Tuning a minibinder against a carrier domain-containing protein

The starting design is a 65-residue minibinder that lays two helices against a largely helical face of its target, a carrier domain-containing protein from Alphaproteobacteria. All structures and outcomes here are computed predictions, and none has been tested by experiment.

Target sequence: MTTTLDRICANPLILDLLGAPEAKPDPSLKLVEDFHLDSLDMVELAMALEEEFQVEIPDEDWENAADMSLTQVAELVDRRVAVEQAKVAARAEAVKGR

Starting binder: RSLARLKALARRFEARMAEIMRELAAVPESDEEERERLIHRIEHLAREYNKVLEKIAEAEAEEAQ

Structure prediction before any mutation:
């Protein structure tokens, strides 16, 4: 079974951003403090996540990016996936009721 | 960050902004909150895109020396 964190750590664009192209990064490490991501890297990360998981992550969800670890990124993605799944279910119900 | 990677990143920014502009065009005018959210997102991406273009210009200037 593949977790959200496993998928993040397997994405080659994300691994390249983190400087860990083959090694699975330690999920407790922080984006800014440990991986030294700058603002451009953060936007690139967000785009890669949105593409991988087919979700939207609003800028507001990155307010605390300086303190975020990879584990917290996976939790953010899980939250956005749940939102997107709820939208899809609502649309499917509306179609059925028409 | 190599020049080739910067150019690929610029193309990704361009594609993402184009996608969001299409989403904005489909949002009803009455949905002000969603329209503002998408506009804000486009503006943020445009600022970062310009930084990528600046880095590309710097890298190309260095190659010309």
């Amino acid at each position: 079974m593949t977790t959200t964190l496993d998928r993040i750590c397997a994405n080659p664009l994300i691994l390249d951003l983190l400087g860990a192209p083959e090694a699975k990064p330690d999920p407790s490490l922080k984006l800014v403090e440990d991986f030294h991501l700058d603002s451009l890297d953060m936007v690139e990360l967000a785009m890669a996540l949105e593409e991988e998981f087919q979700v939207e992550i609003p800028d507001e969800d990155w307010e605390n990016a300086a303190d975020m670890s990879l584990t917290q990124v996976a939790e953010l993605v899980d939250r956005r996936v749940a939102v997107e799944q709820a939208k899809v279910a609502a649309r499917a119900e509306a179609v059925k009721g028409r | 960050r190599s020049l080739a990677r910067l150019k690929a990143l610029a193309r990704r920014f361009e594609a993402r902004m184009a996608e969001i502009m299409r989403e904005l065009a489909a949002v009803p005018e009455s949905d002000e909150e969603e329209r503002e959210r998408l506009i804000h997102r486009i503006e943020h991406l445009a600022r970062e895109y310009n930084k990528v273009l600046e880095k590309i210009a710097e890298a190309e200037a260095e190659e010309a020396q």

The site combines a hydrophobic strip, made of target L40, V43 and M47, with many acidic residues. The binder's R1, in a loop, forms salt bridges with target D38, D41 and E44. Along binder helix 1, R5, R12 and R16 pair with acidic side chains, L9 rests on target E44, and F13 covers target V43 and M47. From helix 2, R37 and R41 reach target E56, H44 meets D59, E48 lies against V43, and V52 and K55 sit on L40. Each variant is made from the best design so far, the incumbent, and compared with it.

What happens when R1V, R16Y and H44V are made together? The variant ranks far lower, and the starting design stays. The mutations remove the charges that pair with target D38, D41, E44 and E50, along with the ring beside target D59. The binder can no longer be placed reliably, so the loss cannot be traced to any one mutation.

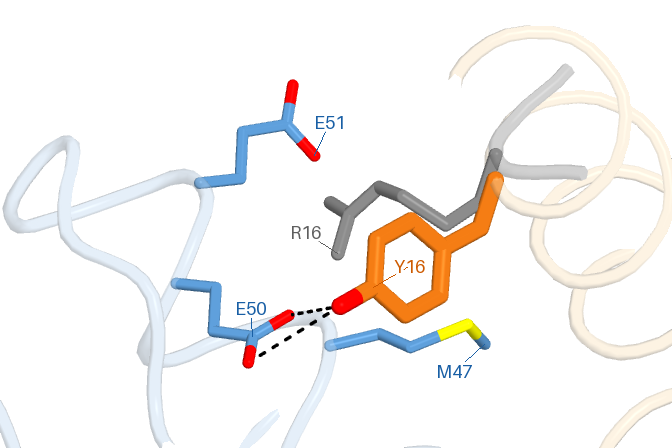
R16Y near target M47, E50 and E51, with the old side chain in gray, the new one in orange and target residues in blue. Here and below, any dashes link polar atoms that lie close in one sampled model; only those that persist from model to model count as bonds in the text.

How does L45F, in helix 2, fare alone? It is expected to help, and the variant becomes the incumbent. The leucine has no lasting contact with the target, whereas phenylalanine reaches target M47, and binder R16 gains a salt bridge with target E51. The larger ring probably fills space beside the methionine that leucine leaves open.

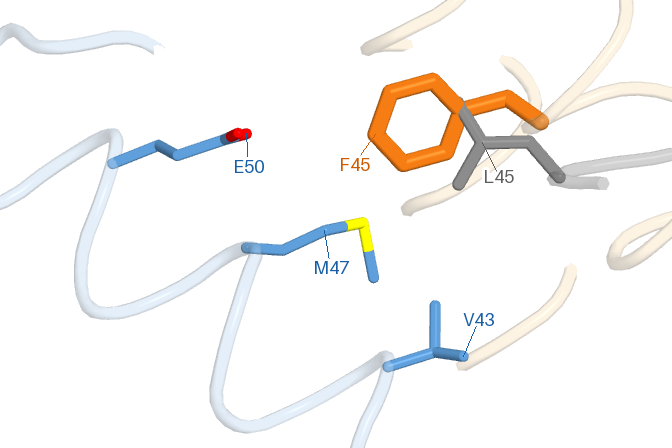
L45F with target V43, M47 and E50.

What if H44F and E48N are added on the same helix? This variant ranks higher, and both mutations carry forward. F44 gives up histidine's hydrogen bond to target D59 but still lies against that residue and also reaches V43, as binder F45 now does. Position 48 shifts from target V43 to L40. Better cover of the valine may be responsible, or the removal of a negative charge facing an acidic target; the two cannot be separated.

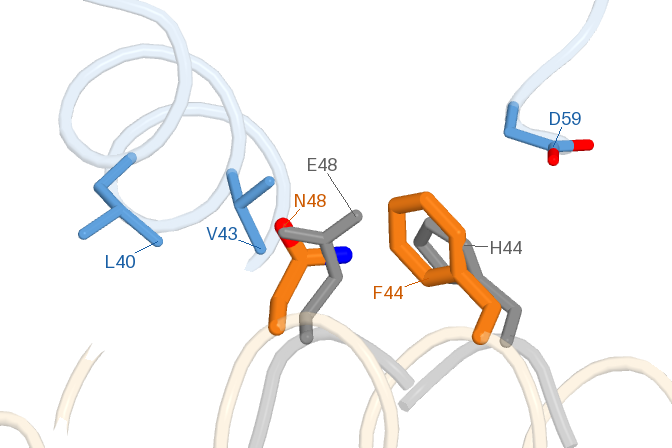
H44F and E48N with target L40, V43 and D59.

Where do F13I in helix 1 and E54R in helix 2 leave the design? It ranks higher and takes over as incumbent. The smaller I13 keeps target M47 but lets go of V43, while position 54 has no stable contact before or after. Elsewhere, binder K51 gains a hydrogen bond to target S39, and binder N48 settles on V43. A subtle reseating or a more positive net charge could explain the gain.

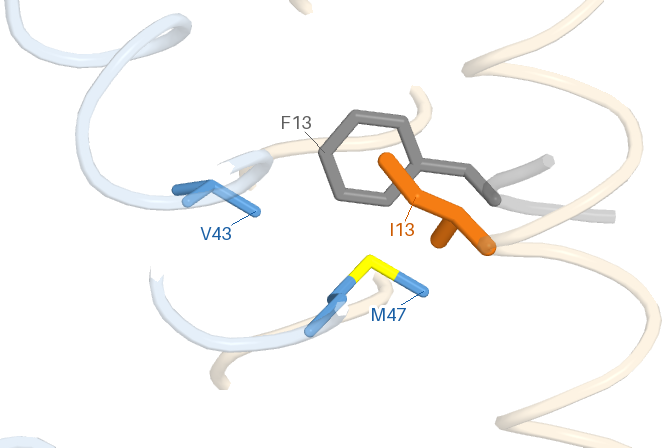
F13I beside target V43 and M47.

What comes of pairing R16Y with F45R? The pair is expected to hurt badly and is dropped. In the incumbent, both positions touch target M47, and R16 also pairs with E50 and E51. The variant has no dependable placement, but plausibly the chemistry is mismatched, with a neutral ring facing the acids and a charge facing the methionine.

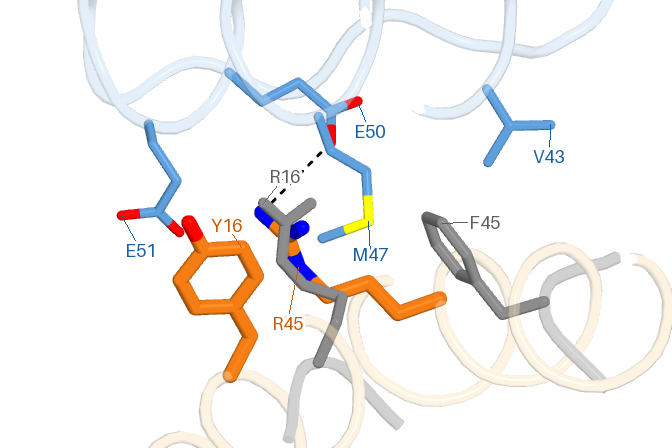
R16Y and F45R with target V43, M47, E50 and E51.

How about R5W in helix 1 with R37L in helix 2? The result ranks far below the incumbent. Tryptophan lies on target L40 and E44 and hydrogen-bonds to the latter, but the arginine's salt bridges to D16 and E44 are gone. L37 loses the link to target E56. The added packing apparently cannot make up for removing positive charge from both helices.

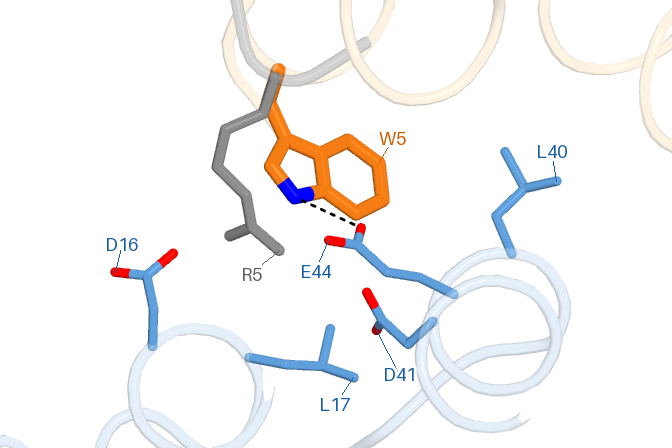
R5W among target D16, L17, L40, D41 and E44.

What do R5K, V52A and K55N do together? They are expected to help, and all three are kept. K5 retains the salt bridge to target D16, though not to E44. In helix 2, A52 still rests on target L40, while N55 only grazes it. Binder L9 now reaches L40, and I13 and F45 regain target V43. Smaller side chains may let the helices settle onto the hydrophobic strip, though no single mutation can take the credit.

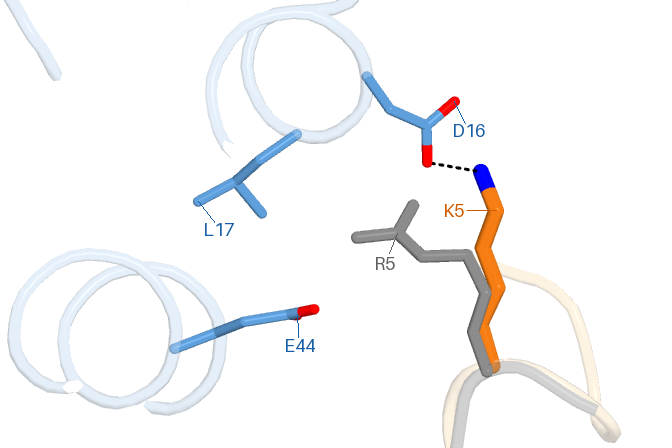
R5K with target D16, L17 and E44.

What is the effect of L6Y and R16K, both in helix 1? The variant ranks lower and is set aside. Tyrosine leans on target L40, which the leucine hardly reaches. K16 keeps target M47 and E50, but both it and binder R12 lose their pairing with E51. The bulky ring may fit poorly despite its added contact, although this pair alone cannot settle the cause.

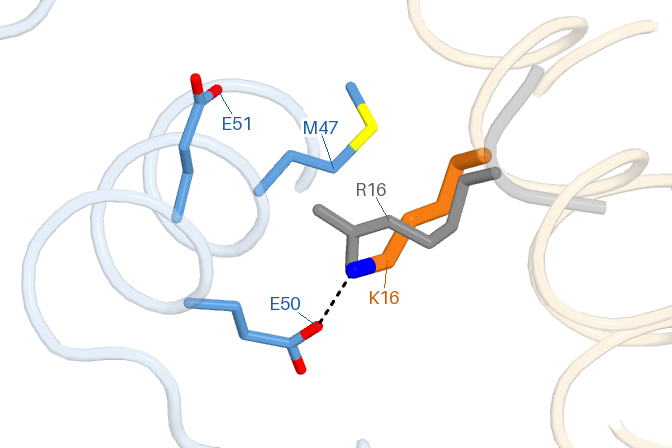
R16K with target M47, E50 and E51.

Does N55L, late in helix 2, change the ranking? It ranks lower, so asparagine stays. Leucine skims target L40 just as asparagine does, while binder A52 loses its hold there and binder R47 gains a salt bridge with target D59. The extra hydrophobic surface buys no packing and may unsettle its neighbor.

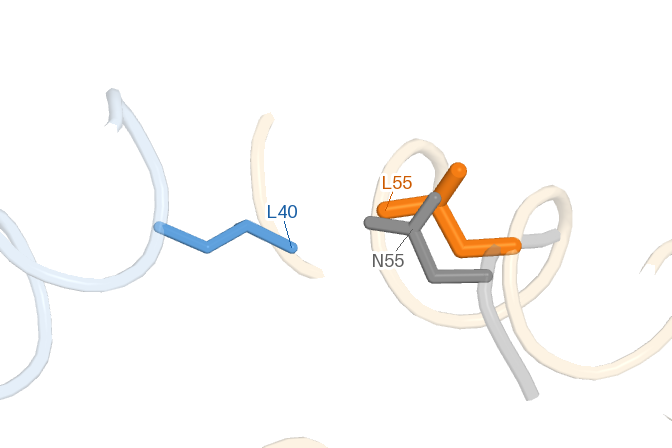
N55L beside target L40.

What follows from R1A in the loop and L9F in helix 1? Together they are expected to hurt, and neither is kept. A1 gives up the salt bridges to target D38 and D41. F9 adds target V43 to its contacts with L40 and E44, but binder I13 loses V43 and binder A52 loses L40. The ring may be displacing other side chains from the strip, though its effect is not isolated.

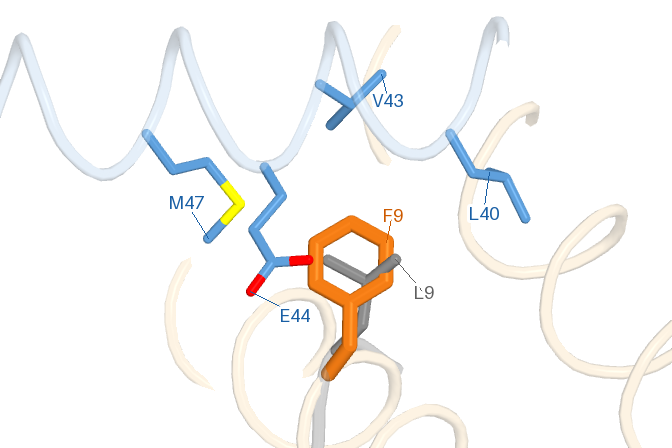
L9F with target L40, V43, E44 and M47.

Suppose R16K comes with K51L in helix 2? The ranking is about the same, and the incumbent stands. K16 again holds target M47 and E50 without E51. L51 stays against target L40 but cannot make lysine's hydrogen bond to S39. Neither lost interaction appears essential, which also casts suspicion on L6Y in the earlier pair.

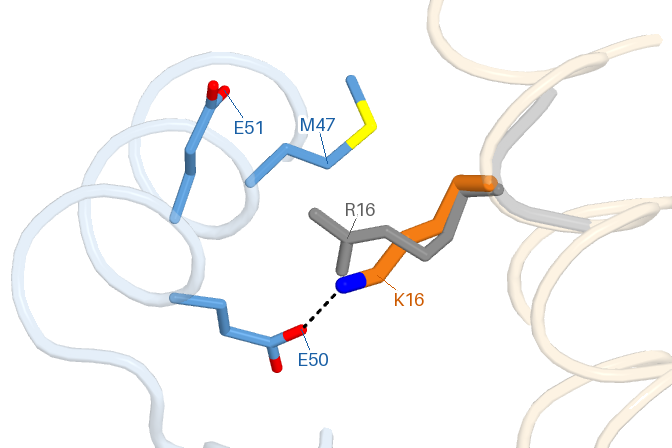
R16K near target M47, E50 and E51.

And if R16K is joined by R1P? This variant ranks roughly level and is not adopted. K16 behaves as before, while proline merely brushes target D38, giving up the salt bridges to D38 and D41. Those seem to contribute little, perhaps because a chain end is mobile and exposed to water.

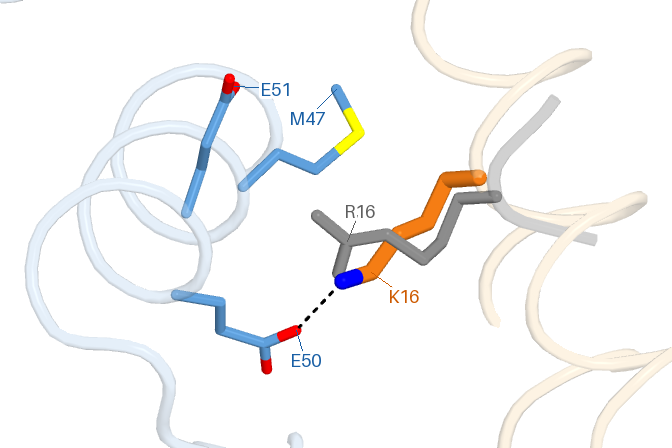
R16K alongside target M47, E50 and E51.

How does the design respond to R1Y, F44H and N55F? It ranks far lower, leaving the incumbent in place. The mutations remove the loop's charge, put a more polar ring where F44 covers target V43 and D59, and add bulk near target L40. No trustworthy arrangement of the complex emerges, so new contacts cannot explain the fall.

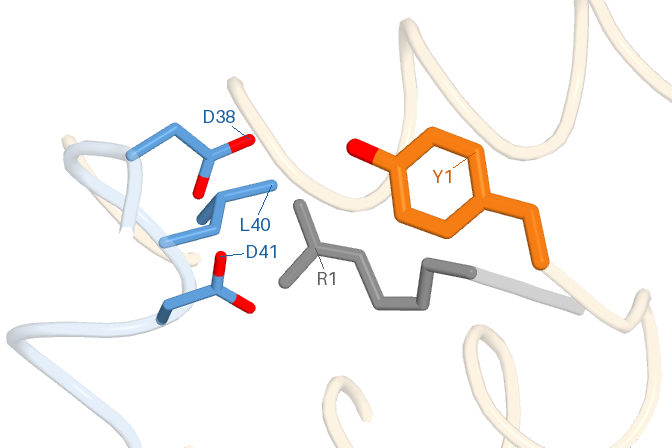
R1Y near target D38, L40 and D41, with the variant overlaid on the earlier design's pose.

What about R47Y and N55Q in helix 2? They are expected to make little difference and are left behind. Tyrosine loses the arginine's faint contact with target D59, and glutamine is as marginal to target L40 as asparagine. Both positions lie at the fringe of the interface, which probably explains why these mutations are tolerated.

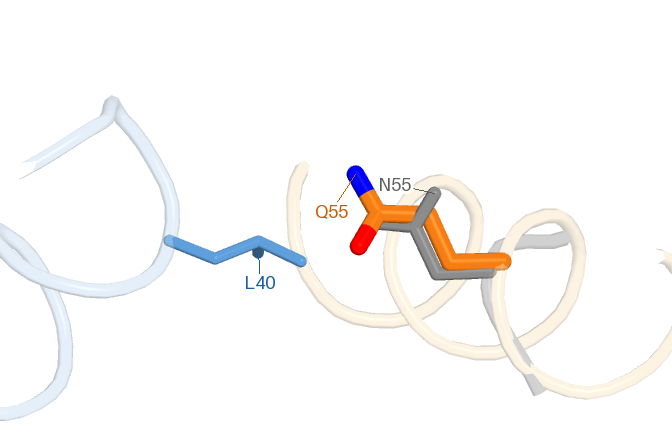
N55Q next to target L40.

Where does a variant with R1S, R16K, E34D and E43N land? It ranks higher and becomes the incumbent. S1 makes no lasting contact, and K16 keeps target M47 and E50 while losing E51. Positions 34 and 43, in helix 2, have no regular contact before or after, though binder R37 now lies against its salt-bridge partner, target E56. The contacts do not clearly explain the gain; removing the charge of binder E43 might ease repulsion from the acidic target.

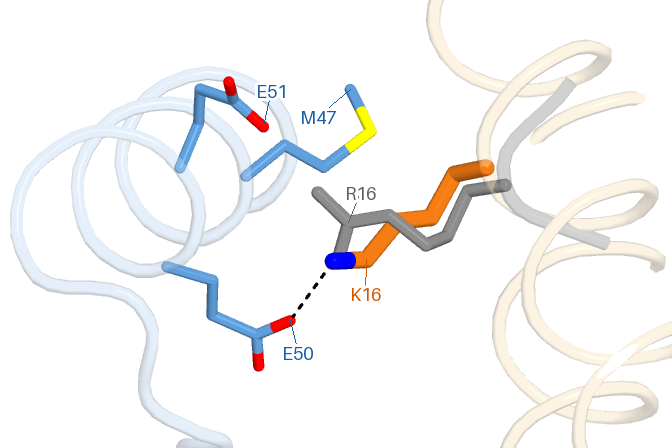
R16K facing target M47, E50 and E51.

What does K16E do by itself? This helix 1 mutation is expected to hurt greatly, and lysine stays. The salt bridge with target E50 gives way to negative charges close together, and position 16 loses its contact with M47. Binder K5 also loses target D16, and F44 and F45 come off target V43. Repulsion at this one spot seems enough to disturb both helices.

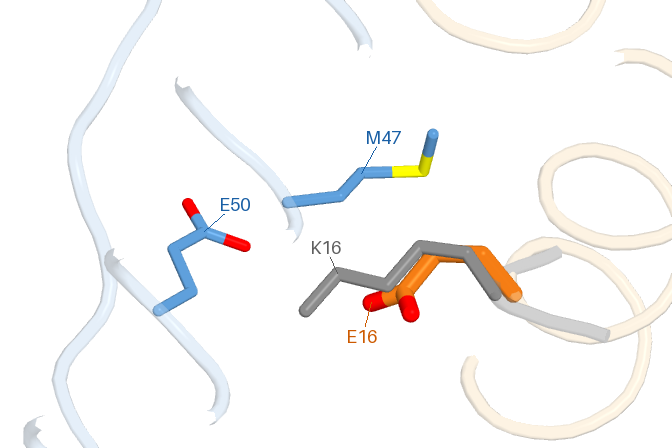
K16E with target M47 and E50.

How do K5Q, R12E, R37K and R41M fare as a set? The variant ranks far lower and is discarded. In the incumbent, K5 pairs with target D16, R12 with E44, R37 with E56, and R41 with E50 and E56. Only position 37 stays positive, and the binder finds no reliable seat. Lost charge complementarity is the likely cause, though each mutation's share is unknown.

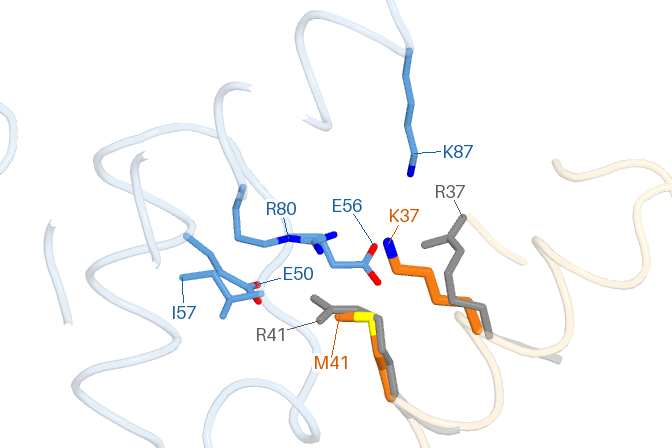
R41M and R37K near target E50, E56, I57, R80 and K87, with the variant overlaid on the earlier design's pose.

The best design overall carries R1S, R5K, F13I, R16K, E34D, E43N, H44F, L45F, E48N, V52A, E54R and K55N. It ranks far higher than the start, and its interface is predicted with confidence.

Final binder: SSLAKLKALARRIEAKMAEIMRELAAVPESDEEDRERLIHRINFFARNYNKALRNIAEAEAEEAQ

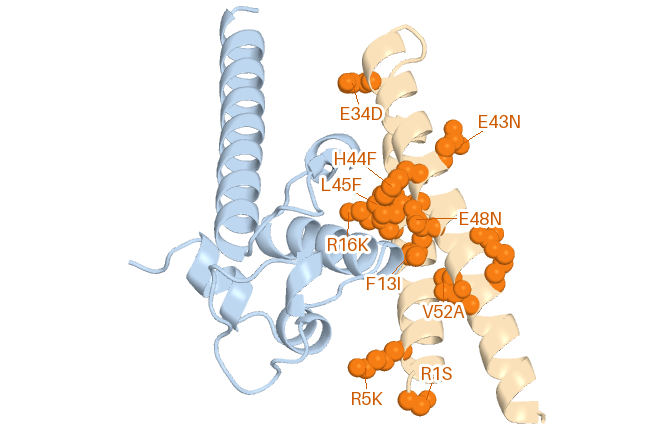
The final complex, with the target in pale blue, the binder in pale orange and side chains that differ from the start as orange spheres.

Against this target, the predictions favor a hydrophobic center flanked by positive charge. Binder I13, F44 and F45 together cover target V43 and M47, with phenylalanine at 45 supported by a mutation made alone. Binder L9 and A52 cover target L40, and a neutral N48 lies against V43. More bulk is no general remedy: variants with aromatic residues at binder positions 5, 6, 9 or 55 all rank lower, although each carries other mutations.

Around that center, the predictions favor lysine or arginine at binder positions 5, 12, 16, 37 and 41, facing target D16, E44, E50 and E56. The evidence is clearest at 16, where either basic residue serves and glutamate is expected to hurt greatly; the others are changed only in combination. Binder H40 adds hydrogen bonds to target D59 and E60, while the salt bridges from position 1 and those to target E51 appear dispensable. The changes to avoid, by these predictions, are neutralizing or reversing the basic residues that face the target's acids, putting a charge at position 45, and crowding the side chains around target L40.